# Mutating a minibinder against an HTH hxlR-type domain-containing protein

Target, HTH hxlR-type domain-containing protein: MPTLTATARRNEARETYNAFLATCPAHQLLARISDKWVSLVLSALSNGPMRYSDLSRKIAGASQKMLTQTLRTLERDGLVSREVTPSVPVRVDYALTELGASLMPVIRAVKDWSERNITSVLAARQSYDLGATSR

Starting binder: DDEFEILYAGDSDDLQDIIAANPASDKQLKELEKIAKKYARQKLKLMKEYDKLEEKNGGNVSQEAMDEFQSKYDAINEEKDAEIEKVAKRND

Structure prediction before any mutation:
């Protein structure tokens, strides 16, 4: 009885928390832009449409698995679109949508903060890790 | 499939680049397009196999499996590049 009651309370709290996450647009947005490759692709496209091969060259270190999956995700979320020129061979340029472009100020702010503060973050991490090792 | 279209767009980029250097007849363009679609399908199959492995392992894939994927992917592109070059540079 008490164990089942306690389990029921934990399950109800979990369901309430999960419903909160599903209705929190800022949390959903943060989850989408937390991927390094998402921000790199959006930043590259901020200067205009690009072909897949141009993106691949510009984003050094991205495997083709990661680039392909990232483009699919961004297209599915409406942040990037394909601009198709029906030539032979077909030409496809990826471009930011209006929604994707509206996200760029947020991405730039995060990048700017990170660049200004990375030294402090690394110092704090080192201090923490040395403290954990001494323990 | 959206993933096929992305892969095909990448192979079509390669066609655009080689045709800029080696203008192609309509017959050569049709052959090149078939080649690009063929290799895009092979890469899609490899992507789907990787996705299944990732799902089976709870979202984790070993470094060895990732390296094997990349090796197979690169081999497909090497074969594609060779076949495209032969068609585009043929002096018929």
């Amino acid at each position: 009885m008490p164990t089942l009651t306690a389990t029921a309370r934990r399950n109800e709290a979990r369901e309430t928390y999960n419903a909160f996450l599903a209705t929190c647009p800022a949390h959903q947005l943060l989850a989408r832009i937390s991927d390094k490759w998402v921000s790199l692709v959006l930043s590259a496209l901020s200067n205009g449409p690009m072909r897949y091969s141009d993106l691949s060259r510009k984003i050094a270190g991205a495997s083709q698995k990661m680039l392909t999956q990232t483009l699919r995700t961004l297209e599915r979320d409406g942040l990037v679109s394909r601009e198709v020129t029906p030539s032979v061979p077909v030409r496809v340029d990826y471009a930011l949508t209006e929604l994707g472009a509206s996200l760029m100020p947020v991405i730039r702010a995060v990048k700017d903060w990170s660049e200004r503060n990375i030294t402090s973050v690394l110092a704090a991490r080192q201090s923490y890790d040395l403290g954990a090792t001494s323990r | 499939d959206d993933e096929f279209e992305i892969l095909y767009a990448g192979d079509s980029d390669d066609l655009q680049d080689i045709i800029a250097a080696n203008p192609a007849s309509d017959k050569q363009l049709k052959e090149l397009e078939k080649i690009a679609k063929k290799y895009a399908r092979q890469k899609l199959k490899l992507m789907k196999e990787y996705d299944k492995l990732e799902e089976k392992n709870g979202g984790n894939v070993s470094q060895e499996a990732m390296d094997e994927f990349q090796s197979k992917y690169d081999a497909i592109n090497e074969e594609k590049d060779a076949e495209i070059e032969k068609v585009a540079k043929r002096n018929d």

All structures and effects on binding described here were predicted by computation, and none was measured.

## Helix 1 and the contacts around target Lys65

The starting binder was the first template, meaning the best design so far. The first variant combined p.Glu5Gly, p.Gly10Trp and p.Tyr73Leu. Glu5 had packed on target Arg82, Gly10 had grazed target Tyr52 and Ser53, and Tyr73 had rested on target Gln64. The variant was predicted to bind far less tightly, with no reliable pose. Glycine may have loosened helix 1, or tryptophan crowded the interface.

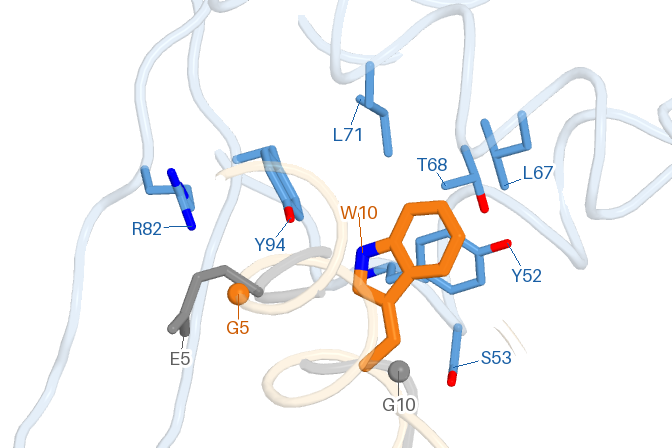
Binder p.Gly10Trp and p.Glu5Gly, overlaid on the template pose near target Tyr52, Ser53 and Arg82, with old side chains gray, new ones orange and target residues blue. Only one of the repeated predictions is pictured each time, with dashes for its possible hydrogen bonds; the text goes by what most predictions agree on, which may be fewer bonds.

The next variant carried p.Glu3Leu, p.Ser12Asn and p.Asp51Gln. Glu3 had only brushed the target, Ser12 had hydrogen-bonded to the backbone of target Val90, and Asp51 had formed a salt bridge with target Lys65. Predicted binding worsened greatly, and the placement became uncertain. Disturbing either polar contact could have contributed.

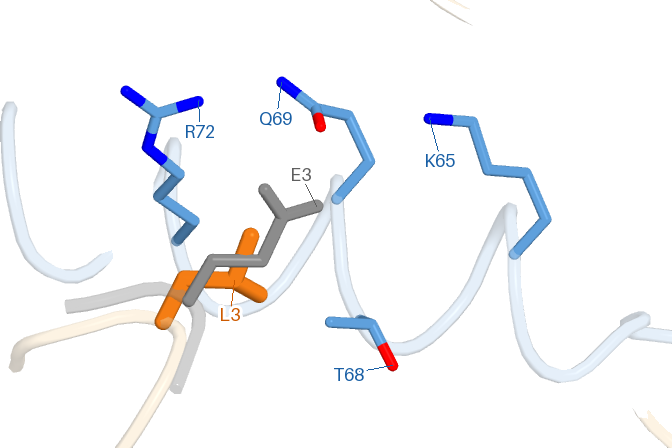
Binder p.Glu3Leu, overlaid on the template pose near target Lys65, Thr68, Gln69 and Arg72.

In helix 2, p.Tyr50Gln replaced a ring that had packed on target Lys65. This variant showed much poorer modelled binding and no dependable pose. In this template, the ring may have been needed to support the aliphatic stem of the lysine.

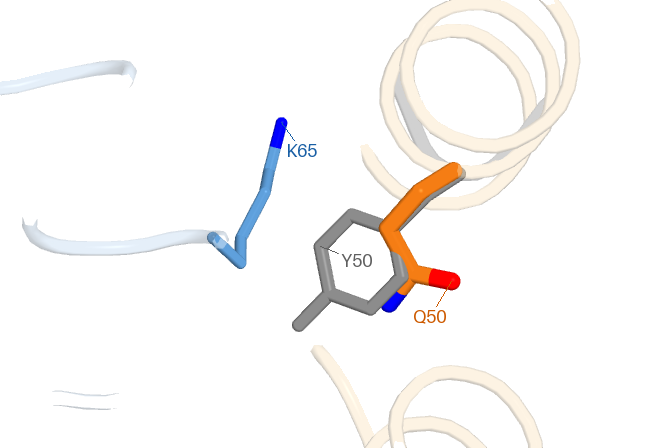
Binder p.Tyr50Gln, overlaid on the template pose near target Lys65.

## The surface around target Arg51 and Val90

The mutation p.Gln16Glu altered a residue that had hydrogen-bonded to target Arg51 and the Val90 backbone and packed on target Arg91. The substitution sharply reduced predicted affinity, leaving the complex unresolved. A negative charge might seem suited to nearby arginines, but glutamate lacks the amide hydrogen-bond donor of glutamine, which the backbone contact probably required.

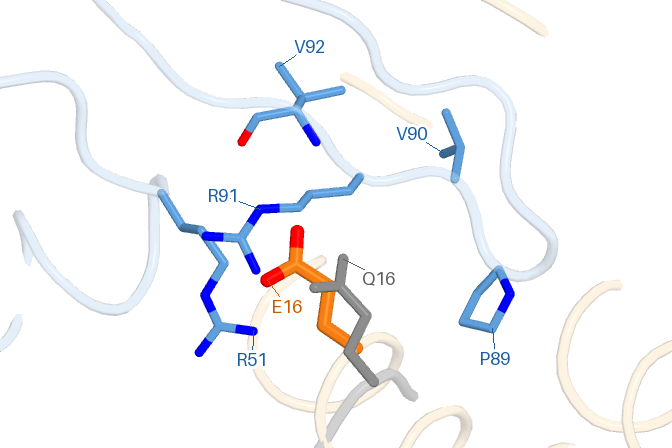
Binder p.Gln16Glu, overlaid on the template pose near target Arg51, Val90 and Arg91.

Another variant joined p.Gln16Leu with p.Ala9Val and p.Asp14Leu. Beside the Gln16 network, Ala9 had packed on target Val92, and Asp14 had skimmed target Ser53. These changes seemed to hurt predicted binding badly, and no convincing pose emerged. The leucine side chain cannot hydrogen-bond, consistent with a need for the amide at position 16, although the other mutations may have shared the blame.

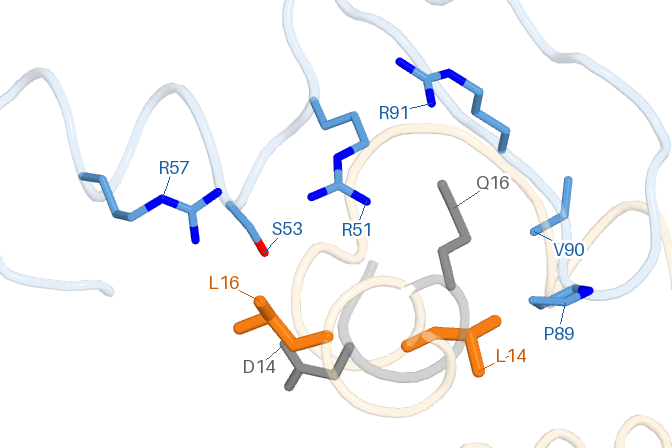
Binder p.Gln16Leu and p.Asp14Leu, overlaid on the template pose near target Arg51, Ser53 and Val90.

## Helix 1 against target Thr68 and Tyr52

Leu7, which had packed on target Thr68, was enlarged by p.Leu7Phe. The mutation was predicted to render the binder far less potent at binding, and its position could not be established. A rigid ring may have fitted poorly in the space the leucine had filled.

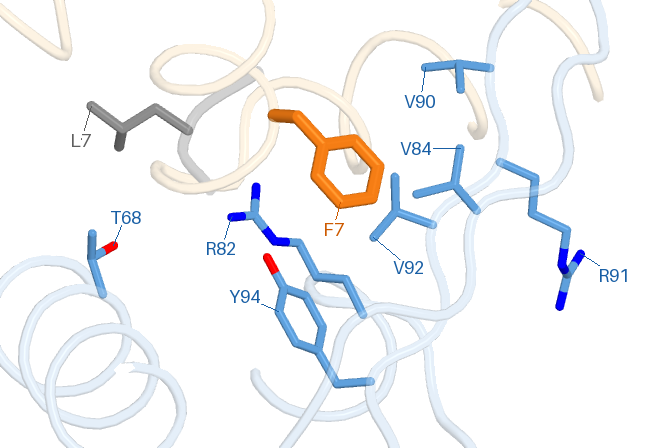
Binder p.Leu7Phe, overlaid on the template pose near target Thr68, Val90 and Val92.

The mutations p.Glu3Ala, p.Asp13Glu and p.Tyr73Phe came together. Glu3 had made little contact, and Tyr73 had lain on target Gln64. Asp13 had formed a salt bridge with target Arg51 and hydrogen bonds to the target's Ser53 side chain and Tyr52 and Ser53 backbone. This variant was expected to bind much less tightly and had no trustworthy pose. One extra methylene may have carried the position 13 carboxylate past its partners, though that mutation was not isolated.

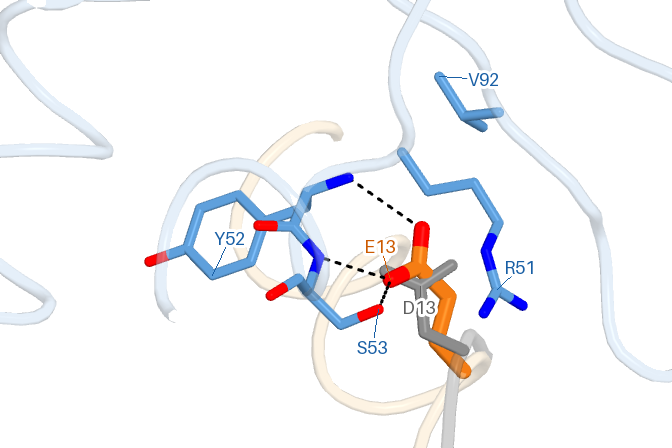
Binder p.Asp13Glu near target Arg51, Tyr52 and Ser53.

A further variant introduced p.Glu5Lys, p.Ile6Glu and p.Gln70Arg. Glu5 had contacted target Arg82, Ile6 had nestled among target Tyr52, Thr68, Leu71 and Arg72, and Gln70 had grazed target Ser63 and Gln64. Computed binding worsened severely, with no settled arrangement. Burying a charge at position 6 was a plausible cause, as was placing lysine beside an arginine.

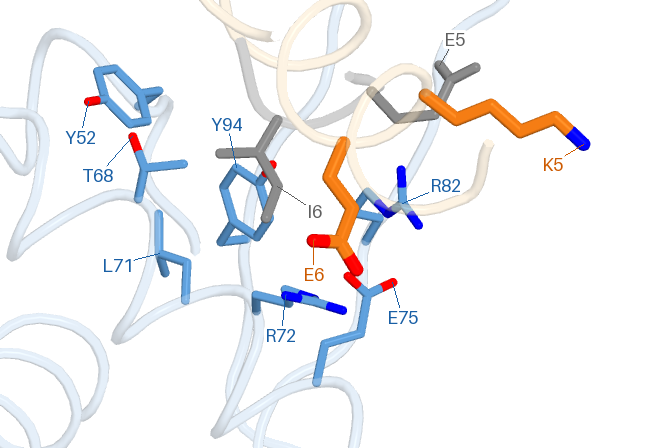
Binder p.Ile6Glu and p.Glu5Lys, overlaid on the template pose near target Tyr52, Leu71, Arg72 and Arg82.

On its own, p.Ile6Tyr put an aromatic side chain into the same patch around target Tyr52 and Leu71. The variant showed far poorer predicted binding and could not be placed reliably. The patch appeared to suit a compact, nonpolar side chain better than a long ring ending in a hydroxyl.

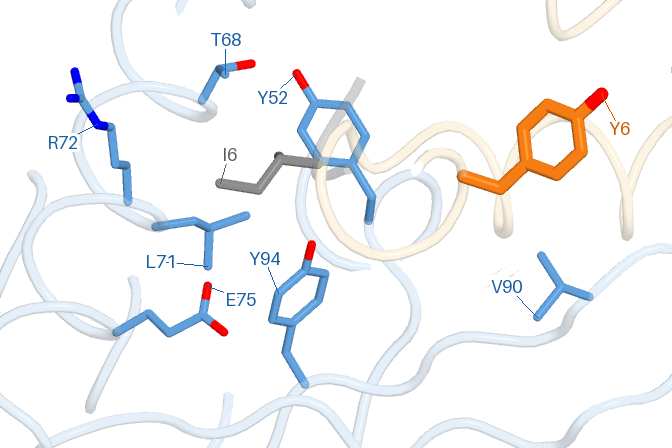
Binder p.Ile6Tyr, overlaid on the template pose near target Tyr52, Thr68, Leu71 and Arg72.

Next came p.Asp2Trp, p.Leu7Gln and p.Asp13Tyr. Asp2 had lightly touched target Arg72 and Arg82, Leu7 had covered target Thr68, and Asp13 had linked to target Arg51, Tyr52 and Ser53. The substitutions greatly reduced modelled affinity and yielded no credible pose. Losing the carboxylate, the nonpolar packing or both could explain this.

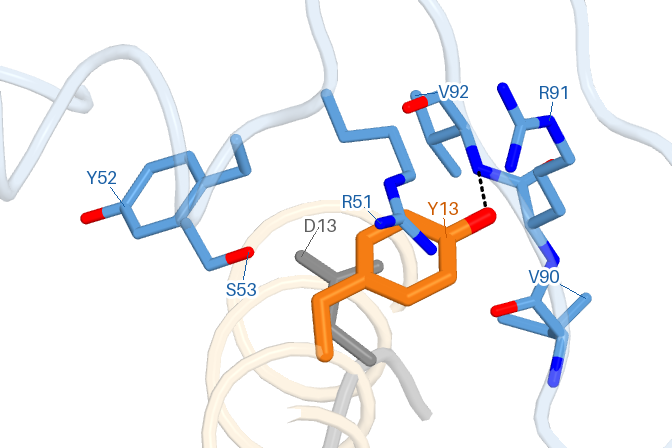
Binder p.Asp13Tyr near target Arg51, Tyr52 and Ser53.

## The target's Pro89 loop and neighboring contacts

One variant combined p.Glu5Leu, p.Ile19Val and p.Leu29Met, whose original residues had packed on target Arg82, Pro89 and Val88, respectively. The changes seemed to hurt predicted binding, although a pose was retained. Leu5 still met target Arg82, and Met29 touched both target Val88 and Pro89, but Val19 made no steady contact. The shorter valine may have withdrawn packing that methionine could not replace.

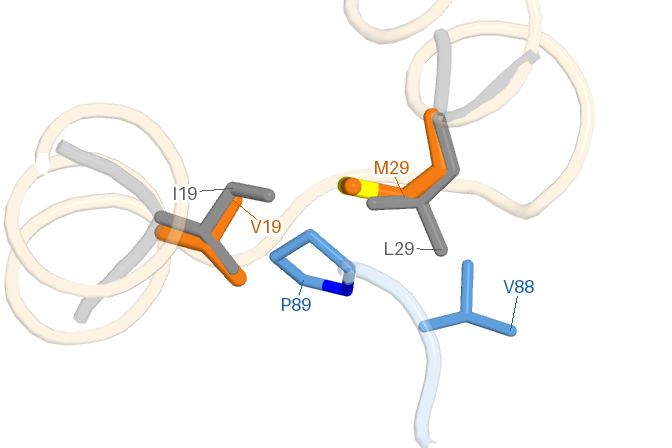
Binder p.Leu29Met and p.Ile19Val near target Val88 and Pro89.

The mutations p.Glu5Trp, p.Asp13Trp and p.Met47Glu altered the contact with target Arg82, the network around target Arg51 and Ser53, and the packing of Met47 on target Lys65 and Thr68. They were predicted to leave the binder far less potent, without a defined binding position. Tryptophan could not reproduce the hydrogen bonds of Asp13, but every replacement of that residue came with other mutations, so its importance remained an inference.

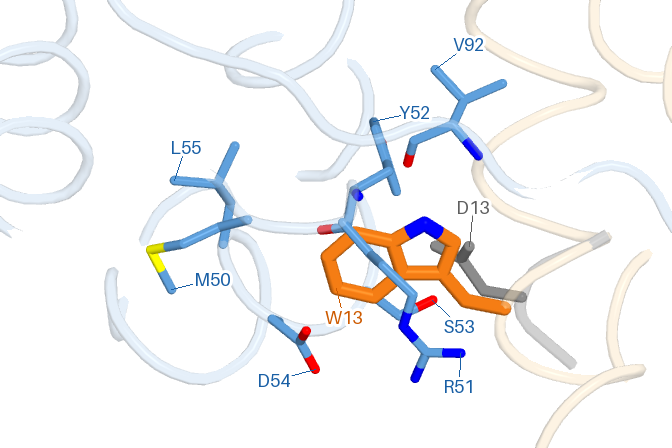
Binder p.Asp13Trp, overlaid on the template pose near target Arg51, Tyr52 and Ser53.

## The target helix bearing Lys65 and Arg72, and nearby Arg82

In helix 3, p.Phe69Leu replaced another ring lying on target Lys65. Taken alone, it was predicted to make binding far weaker, and the pose became doubtful. Leucine preserved the hydrophobic character, so the size or flat face of phenylalanine probably mattered.

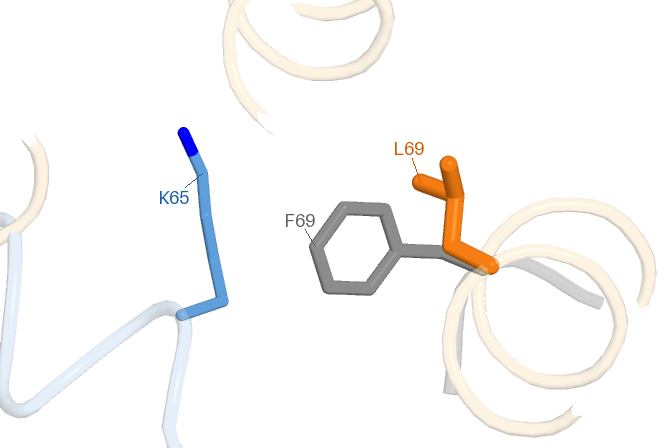
Binder p.Phe69Leu, overlaid on the template pose near target Lys65.

The mutation p.Ile6Asp placed a short acid where isoleucine had packed on target Tyr52, Thr68, Leu71 and Arg72. Predicted binding worsened greatly. Asp6 formed a salt bridge with target Arg82 and a hydrogen bond to target Tyr94, but lay near the like charge of target Glu75. Elsewhere, binder Gln16 gained packing on target Pro89, and binder Tyr73 hydrogen-bonded to target Gln64. These gains apparently could not repay the lost nonpolar packing.

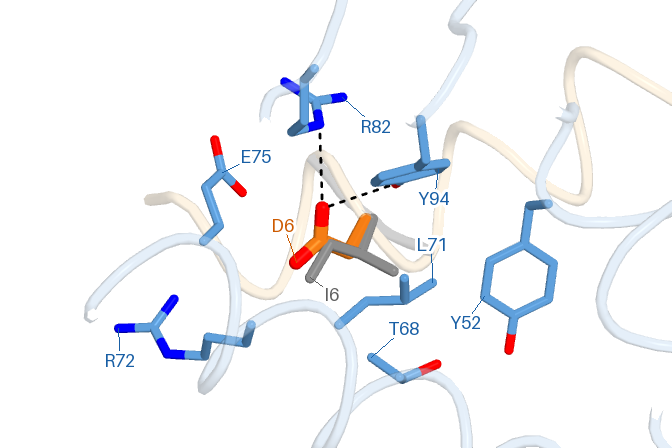
Binder p.Ile6Asp near target Tyr52, Leu71, Glu75, Arg82 and Tyr94.

With p.Glu5Gln, the residue that had packed on target Arg82 kept its size but lost its charge. The variant showed much poorer computed binding and no secure pose. The contacts did not explain so large an effect, especially as a variant with uncharged Leu5 had kept its pose.

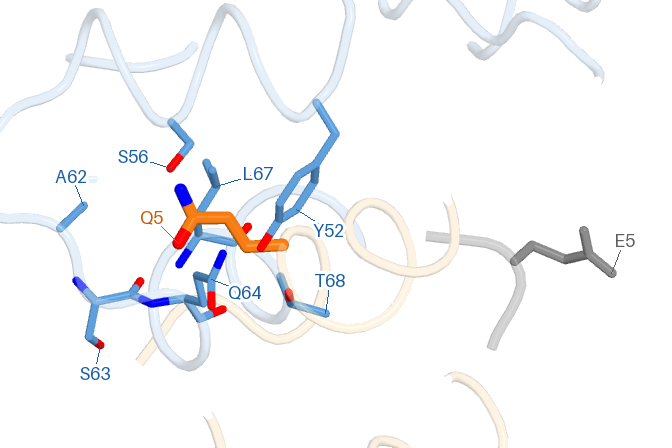
Binder p.Glu5Gln, overlaid on the template pose, with target Tyr52, Gln64 and Thr68.

The mutation p.Glu3Asp shortened a side chain that had only brushed target Lys65, Thr68, Gln69 and Arg72. The substitution enhanced predicted affinity, and this variant became the template. Asp3 packed on target Thr68 and Arg72 and formed a salt bridge with the arginine, perhaps because the shorter chain held its charge in a better position. Binder Glu54 gained a salt bridge with target Lys65, and binder Phe69 reached target Gln64, while binder Asp13 lost its salt bridge with target Arg51.

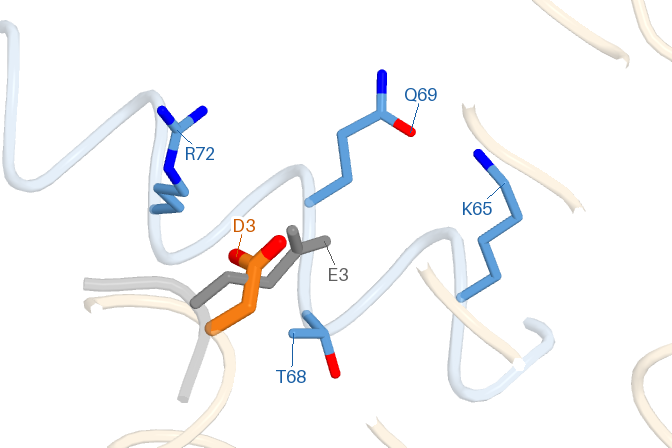
Binder p.Glu3Asp near target Lys65, Thr68, Gln69 and Arg72.

The Asp3 template then received p.Tyr50Gln, p.Glu55Ala and p.Tyr73Met. Tyr50 had packed on target Lys65 and Tyr73 on target Gln64, while Glu55 had made no steady contact. The changes seemed to help predicted binding and were carried forward. Gln50 and Met73 kept their predecessors' partners, and Ala55 stayed off the target. Binder Asn77 gained a hydrogen bond to target Gln64, whereas binder Phe69 lost its contact there and binder Met66 lost packing on target Lys65 and Met66.

No single mutation could be credited. Because p.Tyr50Gln alone had been very damaging in the starting binder, its predicted effect apparently depended on the surrounding sequence.

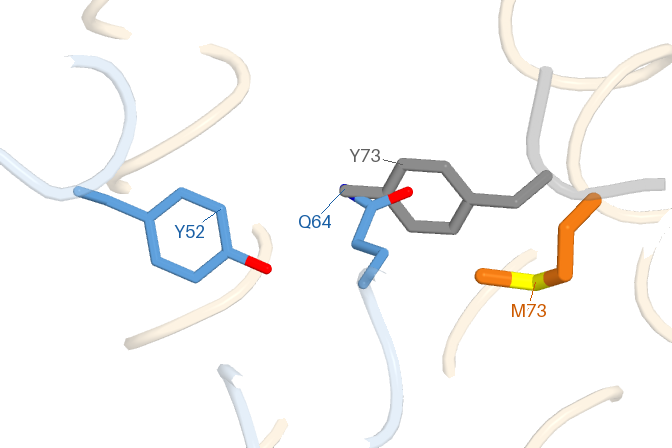
Binder p.Tyr73Met near target Tyr52 and Gln64.

## The assembled interface

The best design overall carried p.Glu3Asp, p.Tyr50Gln, p.Glu55Ala and p.Tyr73Met. It was predicted to bind better than the starting binder, with a confidently modelled interface in which the salt bridge from binder Asp13 to target Arg51 was again present.

Final binder: DDDFEILYAGDSDDLQDIIAANPASDKQLKELEKIAKKYARQKLKLMKEQDKLEAKNGGNVSQEAMDEFQSKMDAINEEKDAEIEKVAKRND

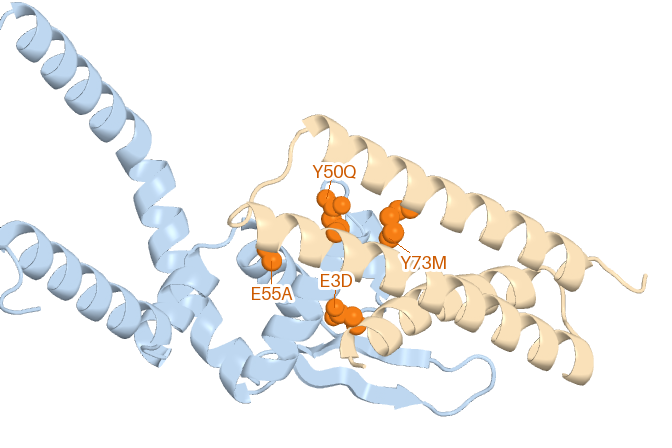
The final complex, with the target pale blue, the binder pale orange and side chains that differ from the start as orange spheres.

## What the target asks of a binder

In helix 1, the predictions favored compact aliphatic side chains: Ile6 against target Tyr52, Thr68, Leu71 and Arg72, and Leu7 against target Thr68. They also favored a short acid at position 3 to pair with target Arg72, and the Gln16 amide to link target Arg51 with the Val90 backbone. With less direct evidence, they supported keeping Asp13 for target Arg51, Tyr52 and Ser53, and Ile19 for target Pro89.

In helices 2 and 3, the favored design surrounded target Lys65 with packing from Met47, Gln50 and the Phe69 ring, and with negative charges from Asp51 and Glu54. Binder Met73 and Asn77 met target Gln64.

The predictions argued against acids at position 6, aromatic rings at 6 or 7, glutamate at 16, leucine at 69, glutamine at 5, and p.Tyr50Gln alone in the starting sequence. They favored adding polar contacts at the edge of the interface while preserving its nonpolar packing.